# Reading a nanobody interface with TnpV

The target was the bacterial TnpV protein: MAEQIYLTQYGLMAERHWREFLPAMVREMEANGTLMEALFEAQEITLDEMEALTRQLETEQKMTPQQAHDTAWEMIRERYILLPPEES

The starting nanobody, numbered sequentially rather than by an antibody scheme, was: QVQLVESGGALVQPGGSLRLSCAASGFTFSKYSMRWYRQAPGKEREWVAYISGSGLSTSYEDSVKGRFTISRDDARNTVYLQMNSLKPEDTAVYYCAKPKSLSPRDFEESWGQGTQVTVSS

Here is the predicted structure of the unmutated complex.
Amino acid sequence: MAEQIYLTQYGLMAERHWREFLPAMVREMEANGTLMEALFEAQEITLDEMEALTRQLETEQKMTPQQAHDTAWEMIRERYILLPPEES
Amino acid sequence: QVQLVESGGALVQPGGSLRLSCAASGFTFSKYSMRWYRQAPGKEREWVAYISGSGLSTSYEDSVKGRFTISRDDARNTVYLQMNSLKPEDTAVYYCAKPKSLSPRDFEESWGQGTQVTVSS
């Protein structure tokens, strides 16, 4: 699976953030051979949720496309990509 | 309870086609990516195909590219694997799977019981 997928903006952002702030998780994923798949899944979930929430904010809150996008990112960015740093 | 039930496995001749189905229940189907794996006797289970929750992103293992197509029908809570140009090396038990949760910290998967595909040489 890892050889057949590529990371785009959200996946690359997650890789940089996870390596800096969640290094123990990254080491475990590298030991298990699951890091690239986890990054890809986080990327794909984020793309799907961003599309859905942006559309909802435009229609229900009557935001401009830029306002909706920026608001959606603030609401979603910590769910899968910018995870809370590890303790210790 | 989460249930994944594969069906459609059969005995076919080389060059033939099959469509596998995976009926899903017990979770919000449209939020989850789905995967097909296969396991031949005496071999490790291998990934075959992936489809994202939205259905907009798909990926395939190199040996099945151009022959297999994964798809999903959210109205029926069902994932499909269309298998064309079947070869003897495609003989295996085929499983569908989903992540147990959406959290990156939890990479466990839920699996079905599998369906047997046999391609006779």

Every structure and outcome here was predicted, and none was measured.

## Binder positions 50 and 102

Trial 1 changed Tyr50 to Lys and Leu102 to His, and the variant was expected to bind far more weakly than the starting design. Tyr50, in CDR2, had rested against target Met1 and Phe40 and hydrogen-bonded to Glu41, while Leu102, in CDR3, grazed target Ile45 and Tyr80. The variant could not be placed reliably, so its contacts were unknown.

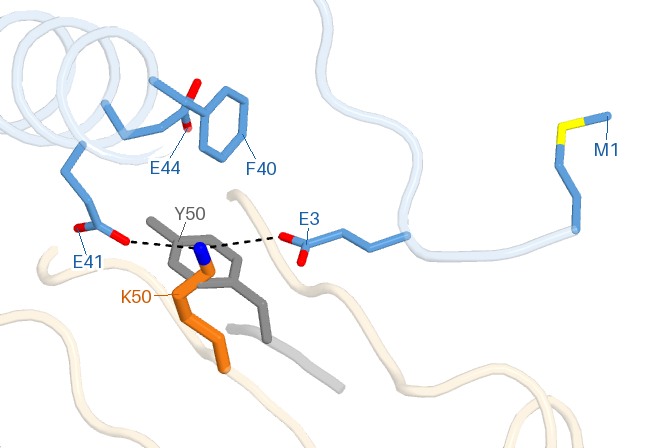
Tyr50 to Lys near target Met1, Phe40 and Glu41, with the old side chain gray, the new one orange and target residues blue. Here and below, any dashes link polar atoms that lie close in one sampled model; the text follows the consensus of the predictions, so the two can differ.

For trial 2, Tyr50 to His with Leu102 to Val, the predicted verdict on binding was strongly unfavorable. Again no dependable pose emerged. Perhaps neither lysine nor histidine could replace tyrosine's combination of a broad ring and a hydroxyl, but both trials also removed Leu102. The start remained the working design.

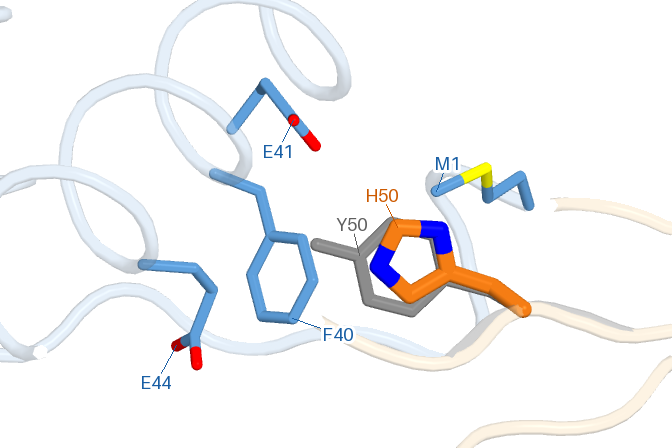
Tyr50 to His, laid onto the earlier pose beside target Met1, Phe40 and Glu41.

## CDR2, CDR3 and the target's helices

With Leu56 to Arg and Phe107 to Gln in trial 3, predicted binding came out stronger. Leu56 in CDR2 had lacked a steady partner, whereas arginine formed salt bridges with target Asp48 and Glu51. In CDR3, Phe107 had leaned on target Thr34, and glutamine lay against Met29 instead. Matching a positive charge to an acidic surface plausibly helped, though neither mutation was tested alone. Both entered the working design.

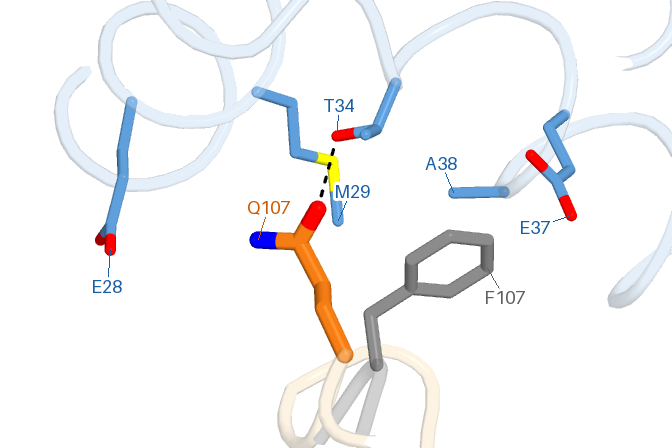
Phe107 to Gln near target Glu28, Met29 and Thr34.

Trial 4 evaluated Pro104 to Val with Gln107 to His, and the computed effect on binding was unfavorable. Pro104 had nestled against target Trp18, Tyr80 and Leu83, and valine traded Leu83 for Met25. His107 added a hydrogen bond to target Thr34, but binder Arg105 lost its bond to the backbone of target Pro84. Proline's rigid ring may have held CDR3 in a useful shape.

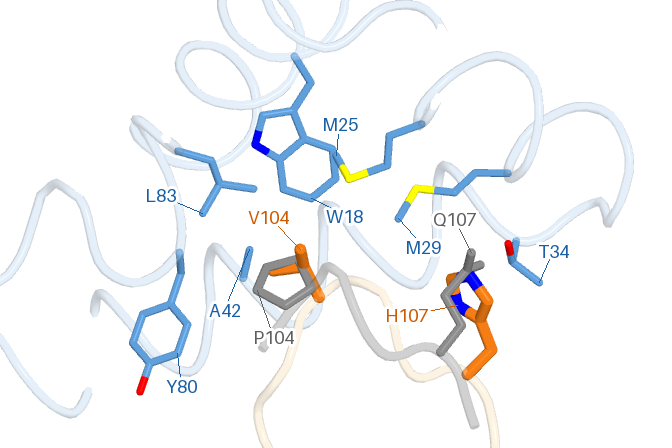
Pro104 to Val and Gln107 to His among target Trp18, Met25, Thr34, Tyr80 and Leu83.

Relative to the working design, Gly53 to Tyr with Gln107 to Met made the modelled interaction far weaker in trial 5. Gly53 had only brushed target Asp48, while tyrosine engaged Glu44, Ile45 and Asp48. Met107 touched target Glu28 as well as Met29. However, the pose shifted, separating binder Arg35 from target Glu41 and binder Tyr50 from target Phe40. Those losses may have outweighed the new contacts.

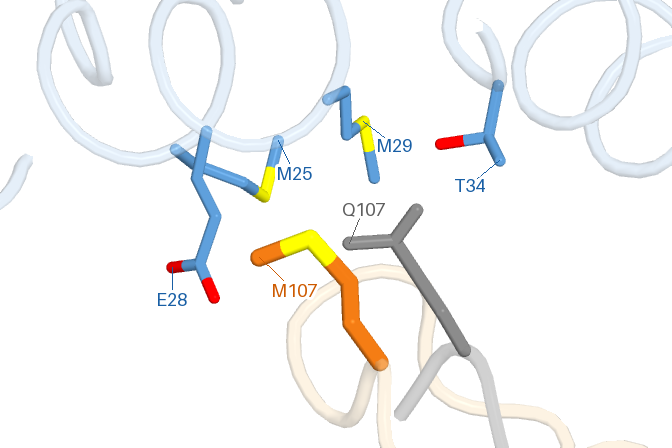
Gln107 to Met beside target Glu28 and Met29.

The trial 6 variant, Gly53 to Arg with Ser57 to Met, was expected to bind more strongly than the working design. Arg53 lay along target Glu44 and Ile45 and formed a salt bridge with Asp48. Position 57 exchanged a hydrogen bond to target Glu44 for packing against Tyr6, Glu37 and Phe40.

This pose also shifted, and binder Ser33 and Arg35 lost their bonds to target Glu41. A new charge pair and a flexible, nonpolar side chain against aromatic rings probably compensated. Both mutations were carried forward.

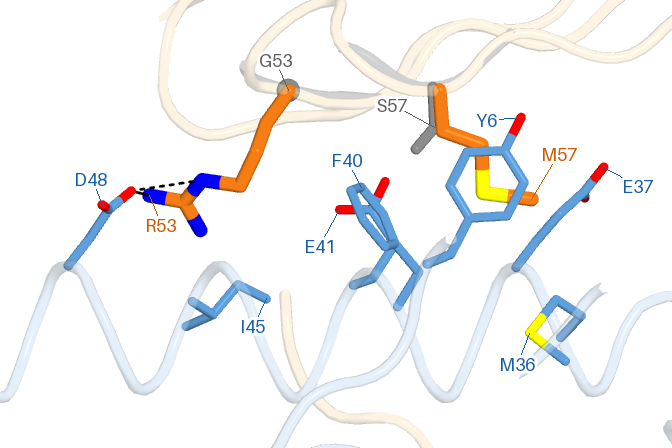
Ser57 to Met and Gly53 to Arg near target Tyr6, Phe40, Ile45 and Asp48, with the old binder laid onto the new pose.

## Around target Trp18, Leu83 and Glu37

For Ser52 to Tyr with Pro104 to Ala, in trial 7, the binding prediction was strongly unfavorable. Ser52 had touched target Phe40, and tyrosine reached Glu41 and Glu44 too. Ala104 kept target Trp18 but lost Tyr80 and Leu83. Leaving that hydrophobic patch underfilled was a likely cost, although the bulkier residue at 52 could have contributed.

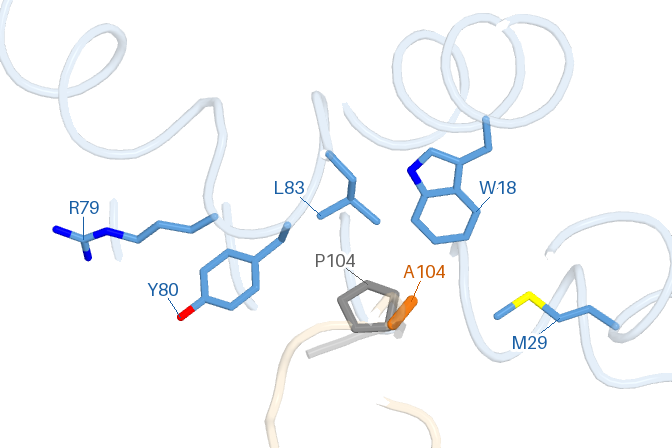
Pro104 to Ala near target Trp18, Tyr80 and Leu83.

With Ser59 to Gly and Arg105 to Leu in trial 8, computed binding came out about equal, and the working design stayed unchanged. Glycine gave up serine's hydrogen bond to target Glu37. Leucine replaced arginine's bond to the target's Pro84 backbone with a nonpolar contact at Leu83. Either those bonds mattered little or the new packing offset their loss.

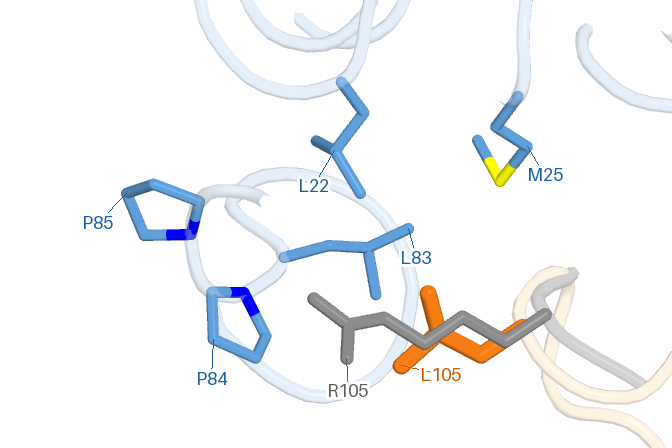
Arg105 to Leu beside target Leu83 and Pro84.

Trial 9 tested Leu102 to Trp with Pro104 to Trp, and the predicted effect on binding was very unfavorable. Leu102 had sat against target Ile45, and Pro104 against target Trp18, Tyr80 and Leu83. No trustworthy pose remained to inspect, but two large indole rings may simply have exceeded the available space, however hydrophobic the surface.

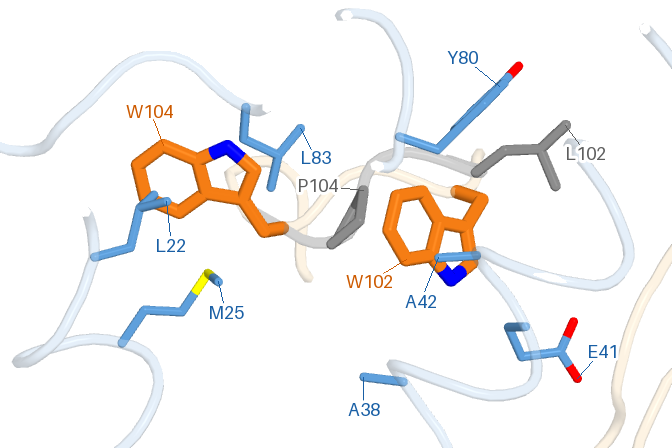
Pro104 to Trp and Leu102 to Trp near target Met25, Glu41, Tyr80 and Leu83.

Compared with the working design, Arg35 to Asn with Arg105 to Phe made the predicted interaction much weaker in trial 10. Arg35, in CDR1, had formed a salt bridge with target Glu37, and Arg105 had bonded to target Pro84. The variant's placement was uncertain. Since position 105 had tolerated leucine, suspicion fell on losing Arg35, though phenylalanine might also have fitted poorly.

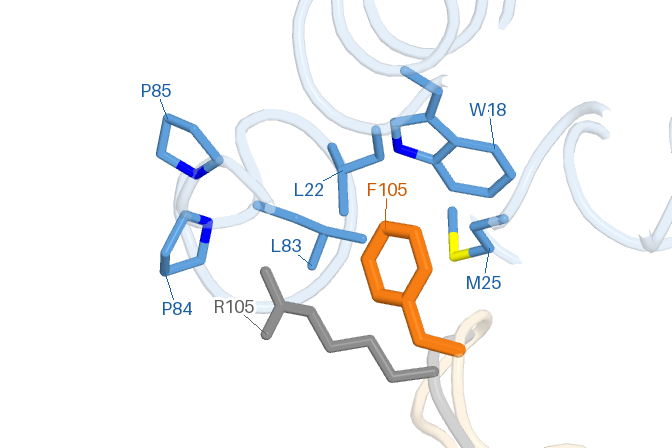
Arg105 to Phe, laid onto the earlier pose near target Leu22, Leu83 and Pro84.

## Along target Glu41 to Asp48

In trial 11, the variant combining Arg53 to Leu with Arg105 to Asn was expected to bind far more weakly. Leucine could not reproduce Arg53's salt bridge to target Asp48, and asparagine offered less reach toward target Pro84. Removing two positive charges against an acidic target may have hurt, but without a reliable pose the cause stayed open.

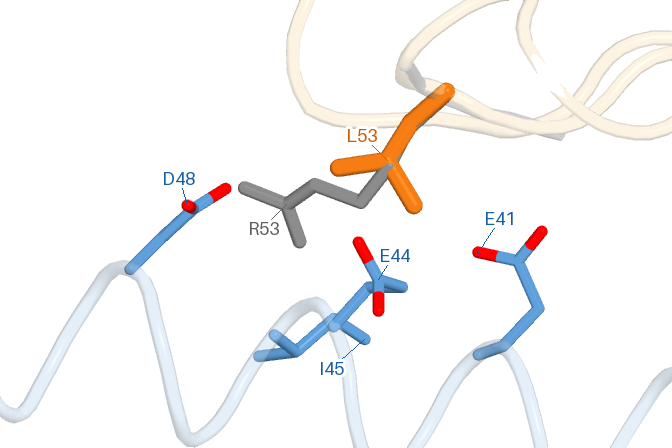
Arg53 to Leu, laid onto the earlier pose beside target Glu44, Ile45 and Asp48.

For trial 12, Ser33 to Asp with Arg56 to Asn, the computed verdict on binding was strongly unfavorable. Ser33, in CDR1, had rested against target Glu41, so aspartate put two negative charges together. Arg56, which by then touched target Phe40 and paired with Glu44, gave way to an asparagine with no lasting contact. Binder Arg35 also lost its bridge to target Glu37. Together, these changes suggested a poorer charge match.

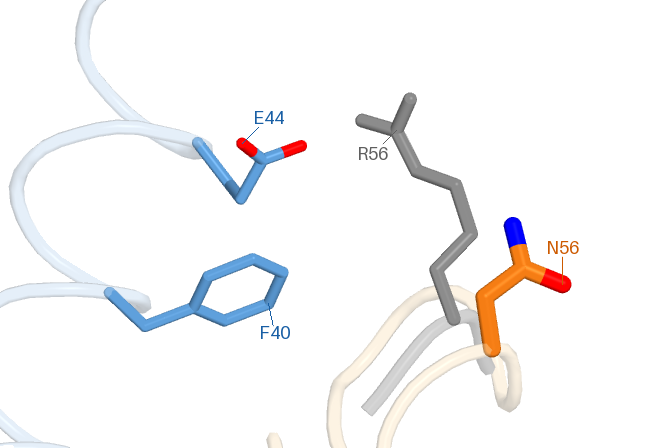
Arg56 to Asn near target Phe40 and Glu44.

With Ser33 to Gly and Ser54 to Ala in trial 13, modelled binding came out level with the working design, and neither was kept. Glycine only skimmed target Glu41, and alanine lost Ser54's faint contacts with target Phe40 and Glu44. Neither hydroxyl appeared essential.

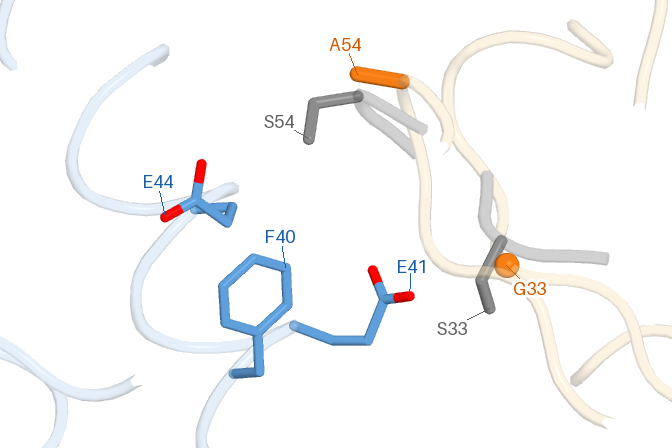
Ser33 to Gly and Ser54 to Ala near target Phe40, Glu41 and Glu44.

Trial 14 assessed Ser33 to Leu with Leu102 to Arg, and the binding prediction was very unfavorable. The two positions kept their respective target partners, Glu41 and Ile45, although binder Tyr50 stopped packing against target Glu41. The contacts did little to explain so large a drop. Crowding at 33 or a charge beside the target's nonpolar Ile45 were both possibilities.

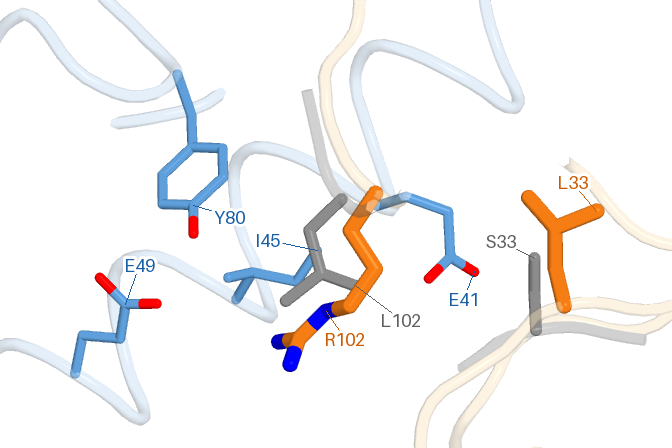
Leu102 to Arg and Ser33 to Leu near target Glu41, Ile45 and Tyr80.

## The target's Met29 patch and the CDR2 face

Relative to the working design, Ser59 to His with Gln107 to Phe strengthened the predicted interaction in trial 15. Histidine preserved serine's hydrogen bond to target Glu37. Phenylalanine, the starting residue at 107, replaced glutamine's hydrogen bond to target Glu28 with packing against Glu28 and Met29. Binder Ser33 also regained its bond to target Glu41. Aromatic rings pair well with methionine, which may have helped, but the mutations were not separated. Both were kept.

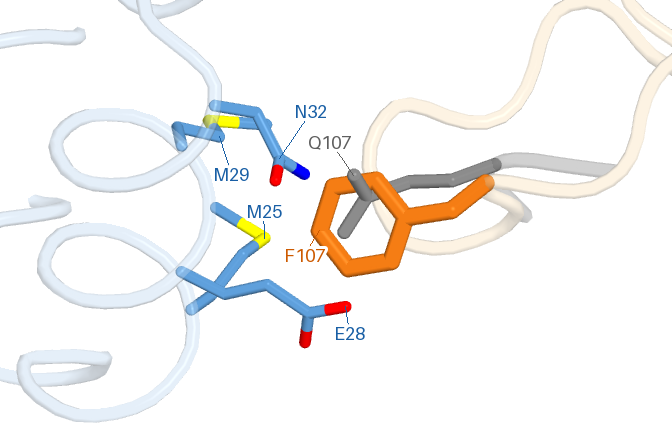
Gln107 to Phe beside target Glu28 and Met29.

The trial 16 variant, Arg53 to Pro with Ser54 to Asn, was expected to bind on par with the working design and was not adopted. Proline touched target Glu41 in place of Glu44, Ile45 and Asp48. Asn54 kept serine's hydrogen bond to target Glu44 and added contact with Phe40. Binder Arg56 lost its bridge to target Glu44, while binder His59 reached target Glu3. Two salt bridges thus seemed replaceable when other contacts formed.

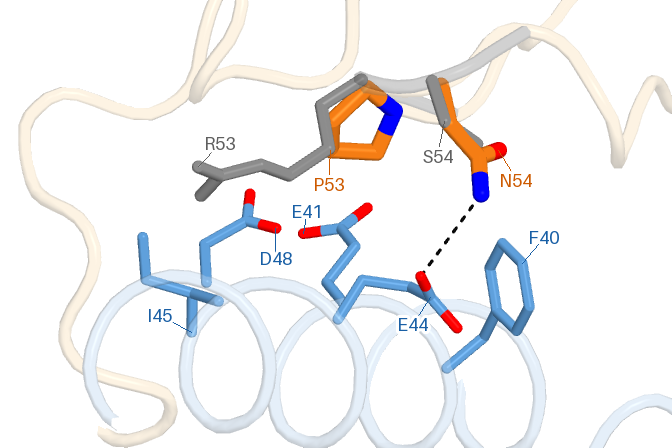
Arg53 to Pro and Ser54 to Asn near target Phe40, Glu41, Glu44 and Asp48.

## The whole interface

The best design came from trial 15 and was predicted to bind far better than the start. It carried Gly53 to Arg, Leu56 to Arg, Ser57 to Met and Ser59 to His, and its interface was modelled with confidence.

Its sequence was: QVQLVESGGALVQPGGSLRLSCAASGFTFSKYSMRWYRQAPGKEREWVAYISRSGRMTHYEDSVKGRFTISRDDARNTVYLQMNSLKPEDTAVYYCAKPKSLSPRDFEESWGQGTQVTVSS

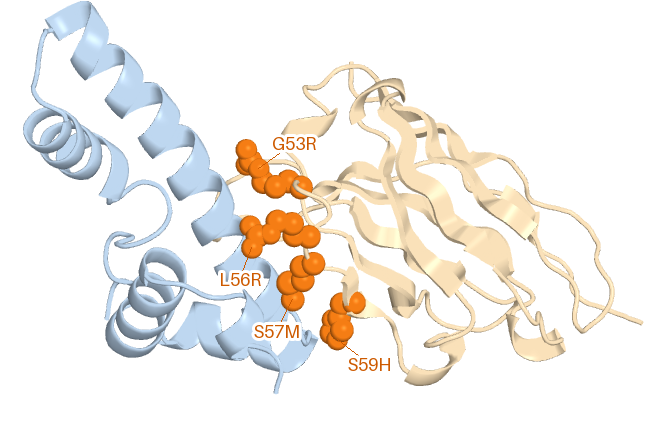
The final complex, with the target pale blue, the binder pale orange and side chains that differ from the start as orange spheres.

The predictions favored positive and hydrogen-bonding side chains along the target's acidic helix. Binder Arg35 and His59 met target Glu37, binder Tyr50 met Glu41, and binder Arg56 and Arg53 met Glu44 and Asp48, though those last two bridges could be traded away. They also favored well-sized nonpolar residues: Met57 against target Tyr6, Met36 and Phe40, Leu102 against target Ile45, Pro104 against target Trp18, Tyr80 and Leu83, and Phe107 against target Met29.

Because mutations came in pairs, single-position preferences remained inferences. Binder positions 54, 59 and 105 tolerated some change. Otherwise, the predictions favored keeping Arg35, Tyr50, Leu102 and Pro104, leaving positions 33 and 52 small, and avoiding negative charge beside target Glu41.